User: How can a nanobody grip a site where small alanines and exposed nonpolar side chains on helices lie beside polar, partly charged loops? The target is a YcaO domain-containing protein from Streptomycetaceae, possibly a single domain of it.

Target sequence: MATATLVGPNSDHVLDRTLLGALLWAVAEKDSGLQHVTVAARPGRTDVVLFYTGTSPCAADAAGADLCRRALWAASQLDGWRLRPGPR

Starting nanobody: EVQLVESGGGLVQAGGSLRLSCAASGFTSGHYLEYWYRQAPGKQRVVVASITSSGRIEYSNSVKGRFTISRDNAKNTVYLQMNSLKPEDTAVYYCARIVIIGRTSSDHWGQGTQVTVSS

Expert: It has to cover the nonpolar surface closely while giving partners to any polar groups it shields from water. All structures and binding outcomes here are computed by a model, not measured. Numbering runs sequentially along each chain, without an antibody scheme.

In the starting design, our first baseline, the binder's CDR1 and CDR2 loops lie against the target helix bearing Leu19, Ala22 and Trp25. Framework Val47 meets target Asp16, Thr18 and Leu19, while CDR3 follows the target from Trp73 to Ser76.

User: What does Arg56Trp in the binder's CDR2 do?

Expert: By the model, this mutant is far less likely to bind. Arg56 rests against target Trp25, and with tryptophan the nanobody has no reliable placement. A rigid double ring may fit poorly where a flexible, charged chain lies.

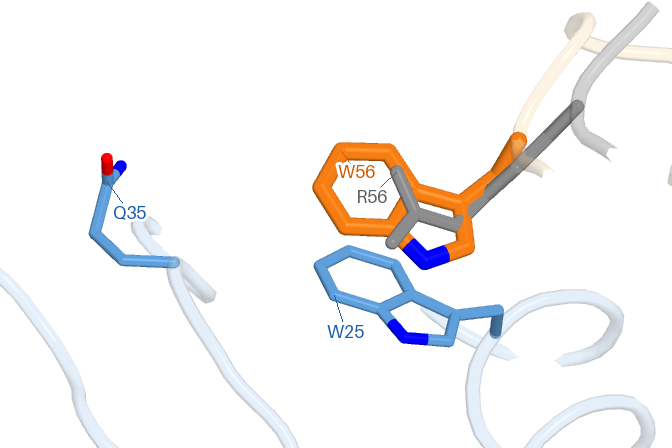
Arg56Trp near target Trp25 and Gln35, with the old side chain gray, the new one orange and target residues blue. Dashes in these pictures mark polar contacts in a single prediction; the description keeps to bonds found in a majority of the models.

User: And Asp107Tyr, in CDR3?

Expert: Predicted binding becomes much less likely. Asp107 hydrogen-bonds to both the backbone and side chain of target Ser76. The mutant's arrangement is uncertain, but a bulky phenol probably cannot reproduce the bonds of a compact carboxylate.

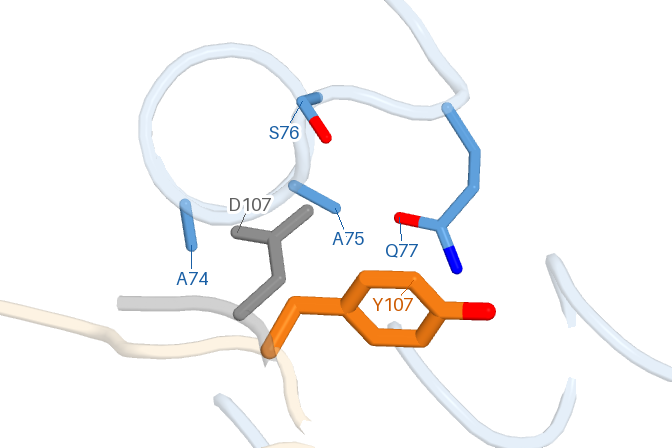
Asp107Tyr beside target Ala74, Ala75, Ser76 and Gln77.

User: How about Arg56Leu/Arg103Asn/Ser105Phe?

Expert: The model rates it less likely to bind. In the baseline, Arg56 meets target Trp25, while in CDR3 Arg103 grazes target Trp73 and Ser105 bonds to the backbone of target Trp73 and Ala74. Phenylalanine lacks serine's hydroxyl, but with three mutations and no dependable structure, the cause stays open.

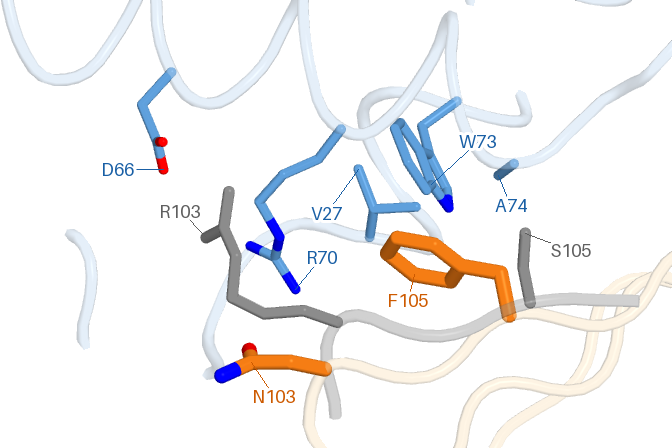
Ser105Phe and Arg103Asn with target Asp66, Arg70, Trp73 and Ala74.

User: What happens with Leu33Tyr/Tyr59Arg/Ile98Val, one mutation in each CDR?

Expert: It is far less likely to bind, according to the model. Leu33 covers target Ala22 and Leu23, Ile98 covers target Ala74 and Ala75, and Tyr59 only brushes target Thr18. Enlarging one nonpolar contact and shortening another could spoil the fit, though no clear complex emerges to show it.

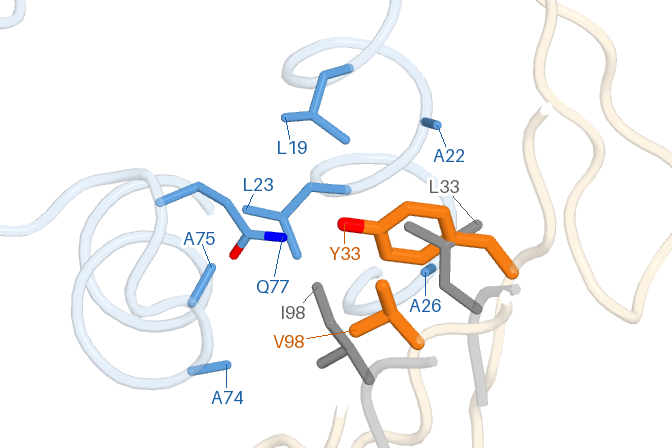
Leu33Tyr and Ile98Val with target Ala22, Leu23, Ala74 and Ala75.

User: What about Tyr35Arg in CDR1?

Expert: The modelled chance of binding drops steeply. Tyr35 lies on target Leu19 and hydrogen-bonds to target Gln77, whereas arginine's contacts are unresolved. Arginine can donate hydrogen bonds too, but its charge may be unwelcome beside a leucine.

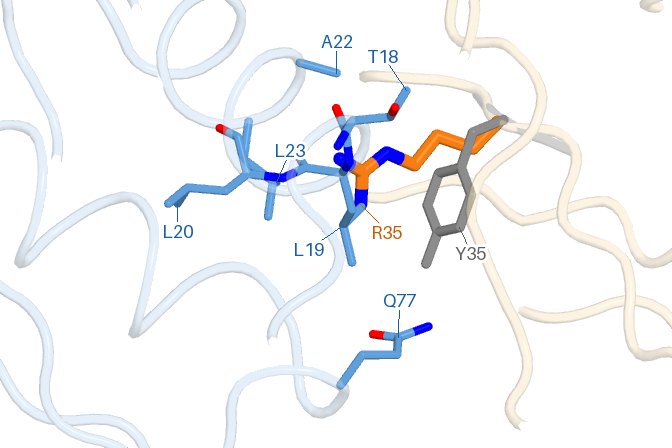
Tyr35Arg, laid onto the baseline's pose, near target Leu19, Ala22, Leu23 and Gln77.

User: How does Tyr59Leu/Ser105Glu/Asp107Leu compare with the baseline?

Expert: The model finds it much less likely to bind and cannot place it with confidence. Leucine cannot make Asp107's side-chain bonds to target Ser76, and glutamate cannot donate a hydrogen bond to the target backbone as Ser105 can. Either could matter, and the mutation at peripheral Tyr59 is not separated from them.

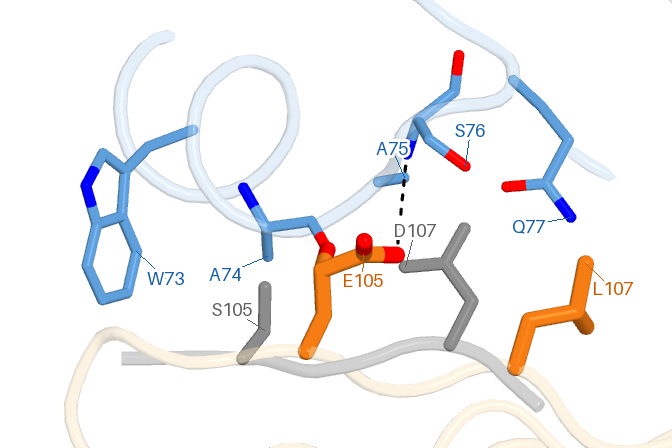
Ser105Glu and Asp107Leu along target Trp73 through Gln77.

User: And Leu33Met alone?

Expert: Binding is less likely in the prediction. Leu33's contacts with target Ala22 and Leu23 give way to an uncertain interface. Methionine is also nonpolar, so leucine's branched shape seems to count.

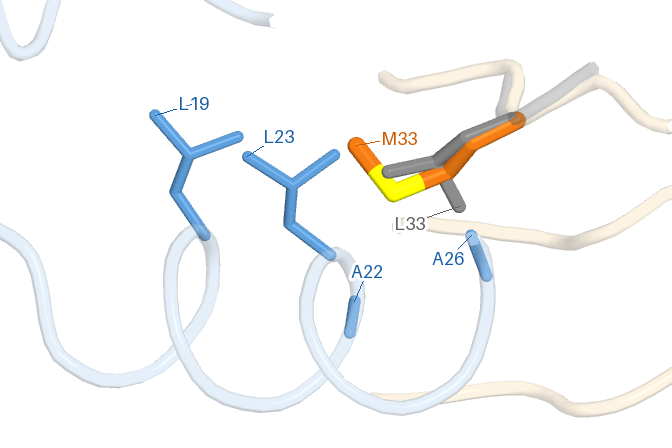
Leu33Met with target Leu19, Ala22, Leu23 and Ala26.

User: What does Tyr35Gly do?

Expert: It lowers the predicted likelihood of binding, and no settled complex results. Glycine removes both the ring on target Leu19 and the hydroxyl that can reach target Gln77. The penalty is milder than arginine's, suggesting that a gap costs less here than a bulky charge.

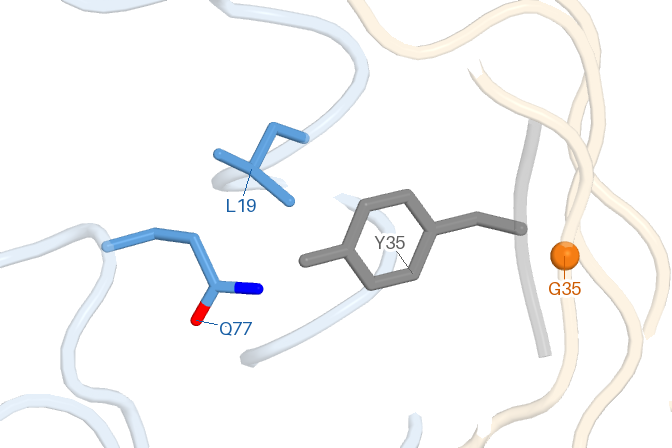
Tyr35Gly beside target Leu19 and Gln77.

User: And Tyr35Ile/Ser50Asp/Tyr59Phe?

Expert: This mutant comes out far less likely to bind, by the model. Tyr35 again loses its ring and hydroxyl, and CDR2's Ser50, which skims target Ala22, becomes a charge beside nonpolar surface. Both are plausible costs, but the geometry is unreliable and Tyr59Phe may also contribute.

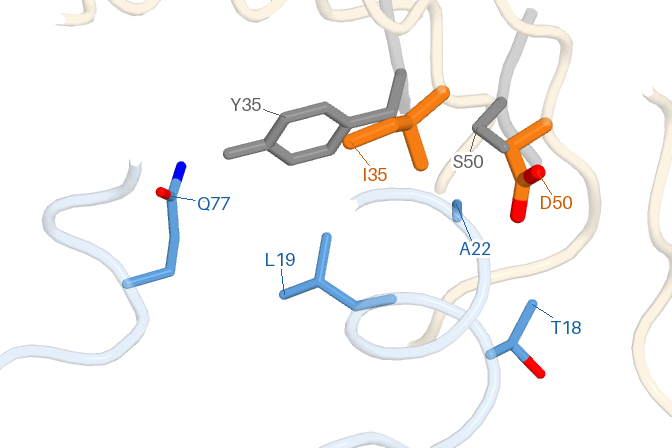
Tyr35Ile and Ser50Asp with target Thr18, Leu19, Ala22 and Gln77.

User: What about Ser50Gly?

Expert: It is about as likely to bind as the baseline, by the model. The faint touch on target Ala22 disappears, while binder Thr52 picks up target Trp25 and binder Glu58 picks up target Gly21. The serine side chain appears dispensable, but the mutation is not carried forward.

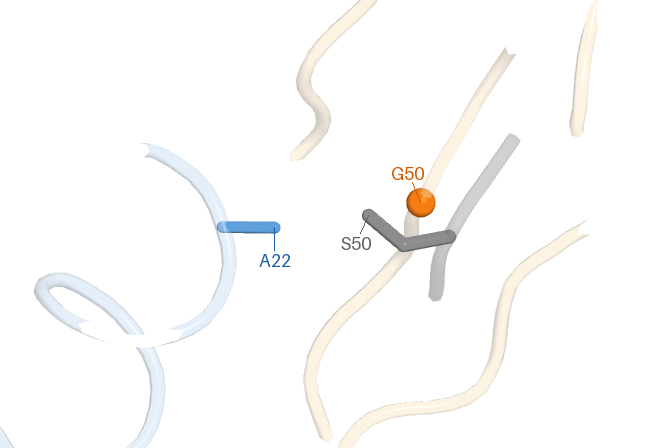
Ser50Gly next to target Ala22.

User: How does Asp107Glu fare?

Expert: The model makes it more likely to bind, and it becomes the baseline. Glutamate keeps the hydrogen bonds to target Ser76 and also nestles against target Ala75 and Ser76. Its extra methylene apparently adds contact while preserving the carboxylate's role.

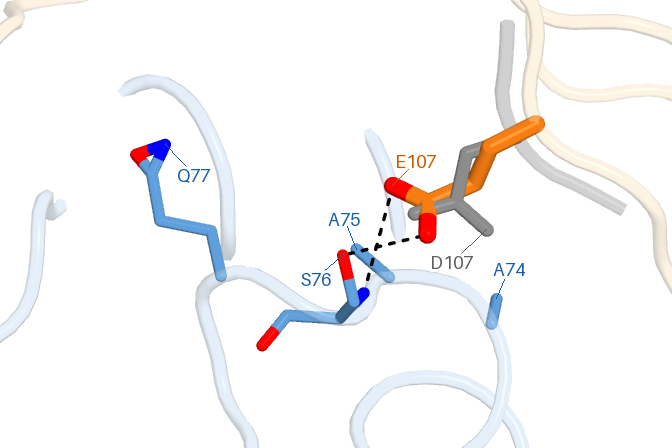
Asp107Glu beside target Ala74, Ala75, Ser76 and Gln77.

User: On that baseline, what does Arg56Tyr do?

Expert: Binding becomes far less likely, by the model. Tyrosine keeps arginine's contact with target Trp25 and adds a hydrogen bond to it, and binder Arg103 gains contact with target Trp73. However, binder Ile98 leaves target Ala74 and Ala75, and framework Arg45 leaves target Gln77. The local gain may come at the expense of fit elsewhere.

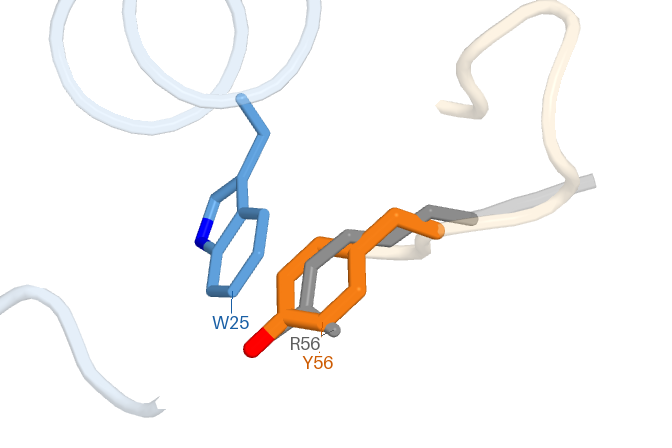
Arg56Tyr next to target Trp25.

User: And Tyr59Asn in CDR2?

Expert: The predicted likelihood of binding is essentially unchanged, so the baseline keeps tyrosine. Both residues merely graze target Thr18, which suggests that this position contributes little.

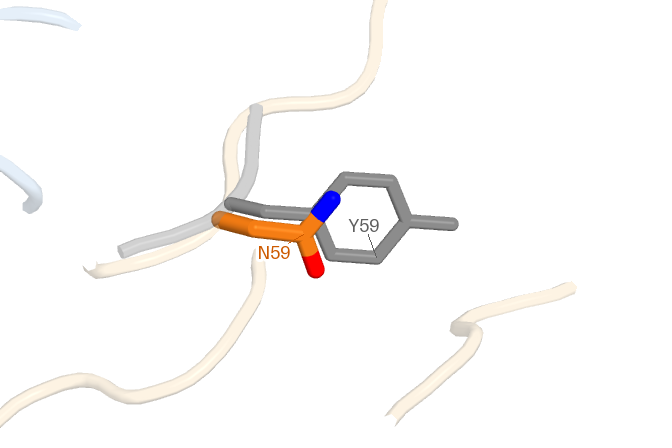
Tyr59Asn, with no target residue close enough to be drawn.

User: What happens with Glu107Lys?

Expert: The mutant is much less likely to bind in the model. Glu107's contacts with target Ala75 and Ser76 give way to an undefined arrangement. Lysine reverses the charge and donates hydrogen bonds, where the target seems to favor an acceptor.

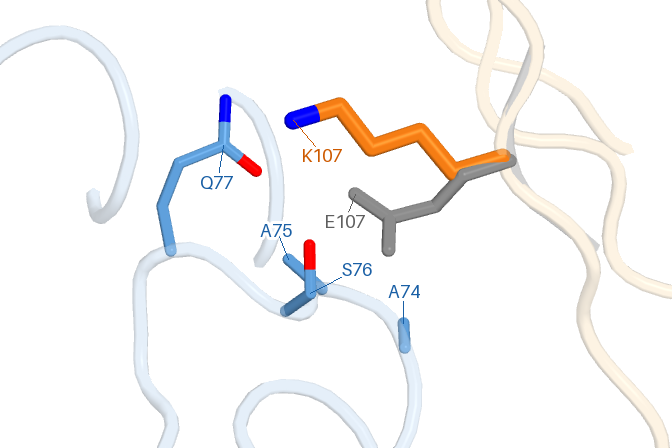
Glu107Lys with target Ala74 through Gln77.

User: And Glu107Gln?

Expert: Here too the model judges binding far less likely, with no trustworthy placement. Glutamine has nearly glutamate's shape but is neutral. Together with the other variants at this position, that points to the carboxylate itself as what suits target Ser76, perhaps because charged acceptors make stronger hydrogen bonds.

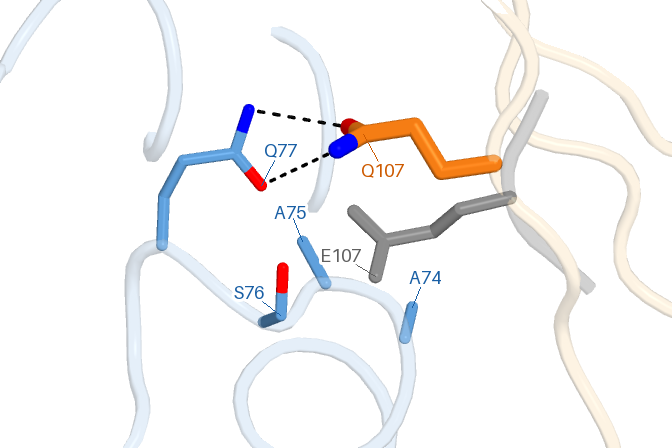
Glu107Gln with target Ala74 through Gln77.

User: What does Ser54Trp in CDR2 do?

Expert: It is more likely to bind, by the model, and joins Glu107 in the baseline. Serine has no lasting target contact, whereas tryptophan reaches target Trp25, Glu29 and Lys30. Its broad ring probably covers the aromatic surface and the carbon stems of those charged residues. Binder His31 also gains target Glu29 and binder Glu58 gains target Trp25, although binder Ile98 loses target Ala74.

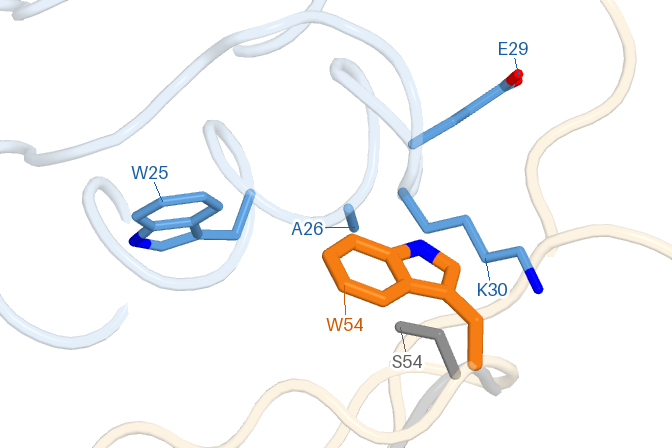
Ser54Trp with target Trp25, Ala26, Glu29 and Lys30.

User: How about Tyr59Ile/Arg103Asn/Ser105Arg?

Expert: The modelled likelihood of binding rises, and all three mutations enter the baseline. Arg103 has a salt bridge to target Asp66 and lies against target Arg70 and Trp73, bringing two positive charges close. Asn103 gives up both the bridge and that repulsion, scarcely touching the target.

Ser105 contacts target Ala74 and bonds to its backbone, while Arg105 bonds to the backbone of target Trp73 and lies along both residues. Binder Ile100 shifts from target Ala26 and Val27 to Trp73, and binder position 59 still only brushes target Thr18. Charge relief and better cover of Trp73 may explain the gain, but no single mutation can be credited.

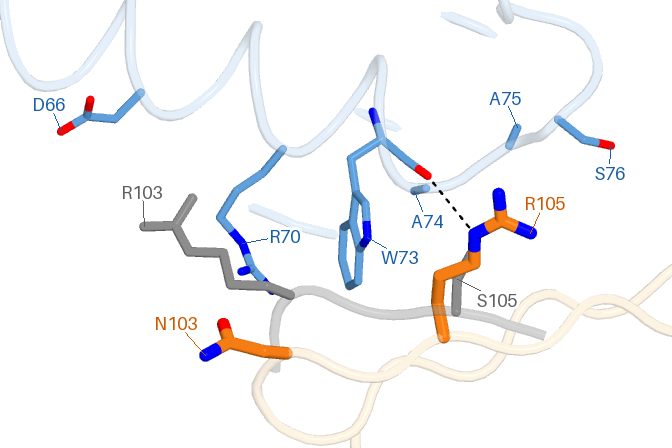
Ser105Arg and Arg103Asn with target Asp66, Arg70, Trp73 and Ala74.

User: What about His31Thr/Trp54Gly/Arg105Ser?

Expert: By the model, that mutant is far less likely to bind. CDR1's His31 touches and hydrogen-bonds to target Glu29, while threonine just skims target Ala26. Gly54 loses all of tryptophan's contacts. Ser105 returns to target Ala74 without holding target Trp73. Binder Ile100 also loses that tryptophan, and binder Leu33 loses target Ala26. Thinner contact on both helices is a likely cause, though each mutation's share is unknown.

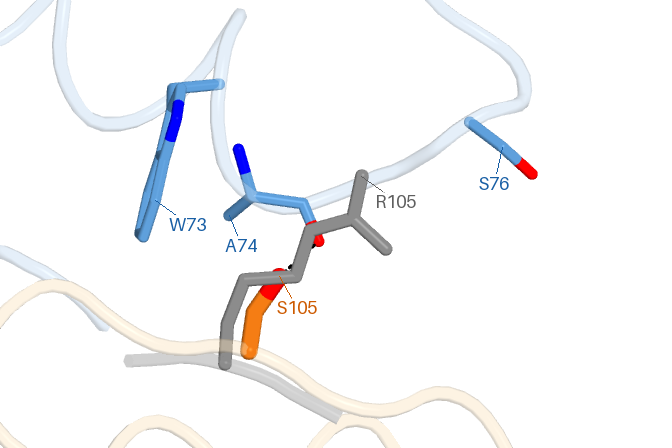
Arg105Ser with target Trp73, Ala74 and Ser76.

User: Which design comes out best overall?

Expert: The one carrying Ser54Trp/Tyr59Ile/Arg103Asn/Ser105Arg/Asp107Glu. The model finds it far more likely to bind than the starting nanobody and is confident about its interface.

Its sequence: EVQLVESGGGLVQAGGSLRLSCAASGFTSGHYLEYWYRQAPGKQRVVVASITSWGRIEISNSVKGRFTISRDNAKNTVYLQMNSLKPEDTAVYYCARIVIIGNTRSEHWGQGTQVTVSS

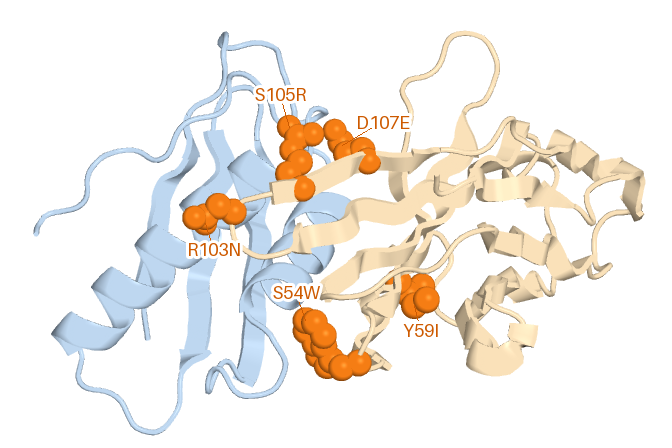
The whole final complex, with the target pale blue, the binder pale orange and side chains that differ from the start as orange spheres.

User: What does this target want from a binder?

Expert: The predictions favor close packing along the helix from target Leu19 to Ala26. On the binder, that means branched leucine at 33, tyrosine at 35 and flexible arginine at 56, with a broad aromatic at 54 extending toward target Glu29 and Lys30. Binder His31 adds a hydrogen bond there, though its separate value is untested.

In CDR3 they favor a carboxylate at 107 facing target Ser76, with glutamate ahead of aspartate. Nonpolar Ile98 and Ile100 cover target Ala75 and Trp73, while Arg105 and neutral Asn103 are supported only as part of a group. Binder positions 50 and 59 appear to carry little of the interface.

The predictions argue against aromatics at 56, a neutral or positive residue at 107, arginine or glycine at 35, and even methionine at 33. They also disfavor a new local contact when established packing is lost elsewhere.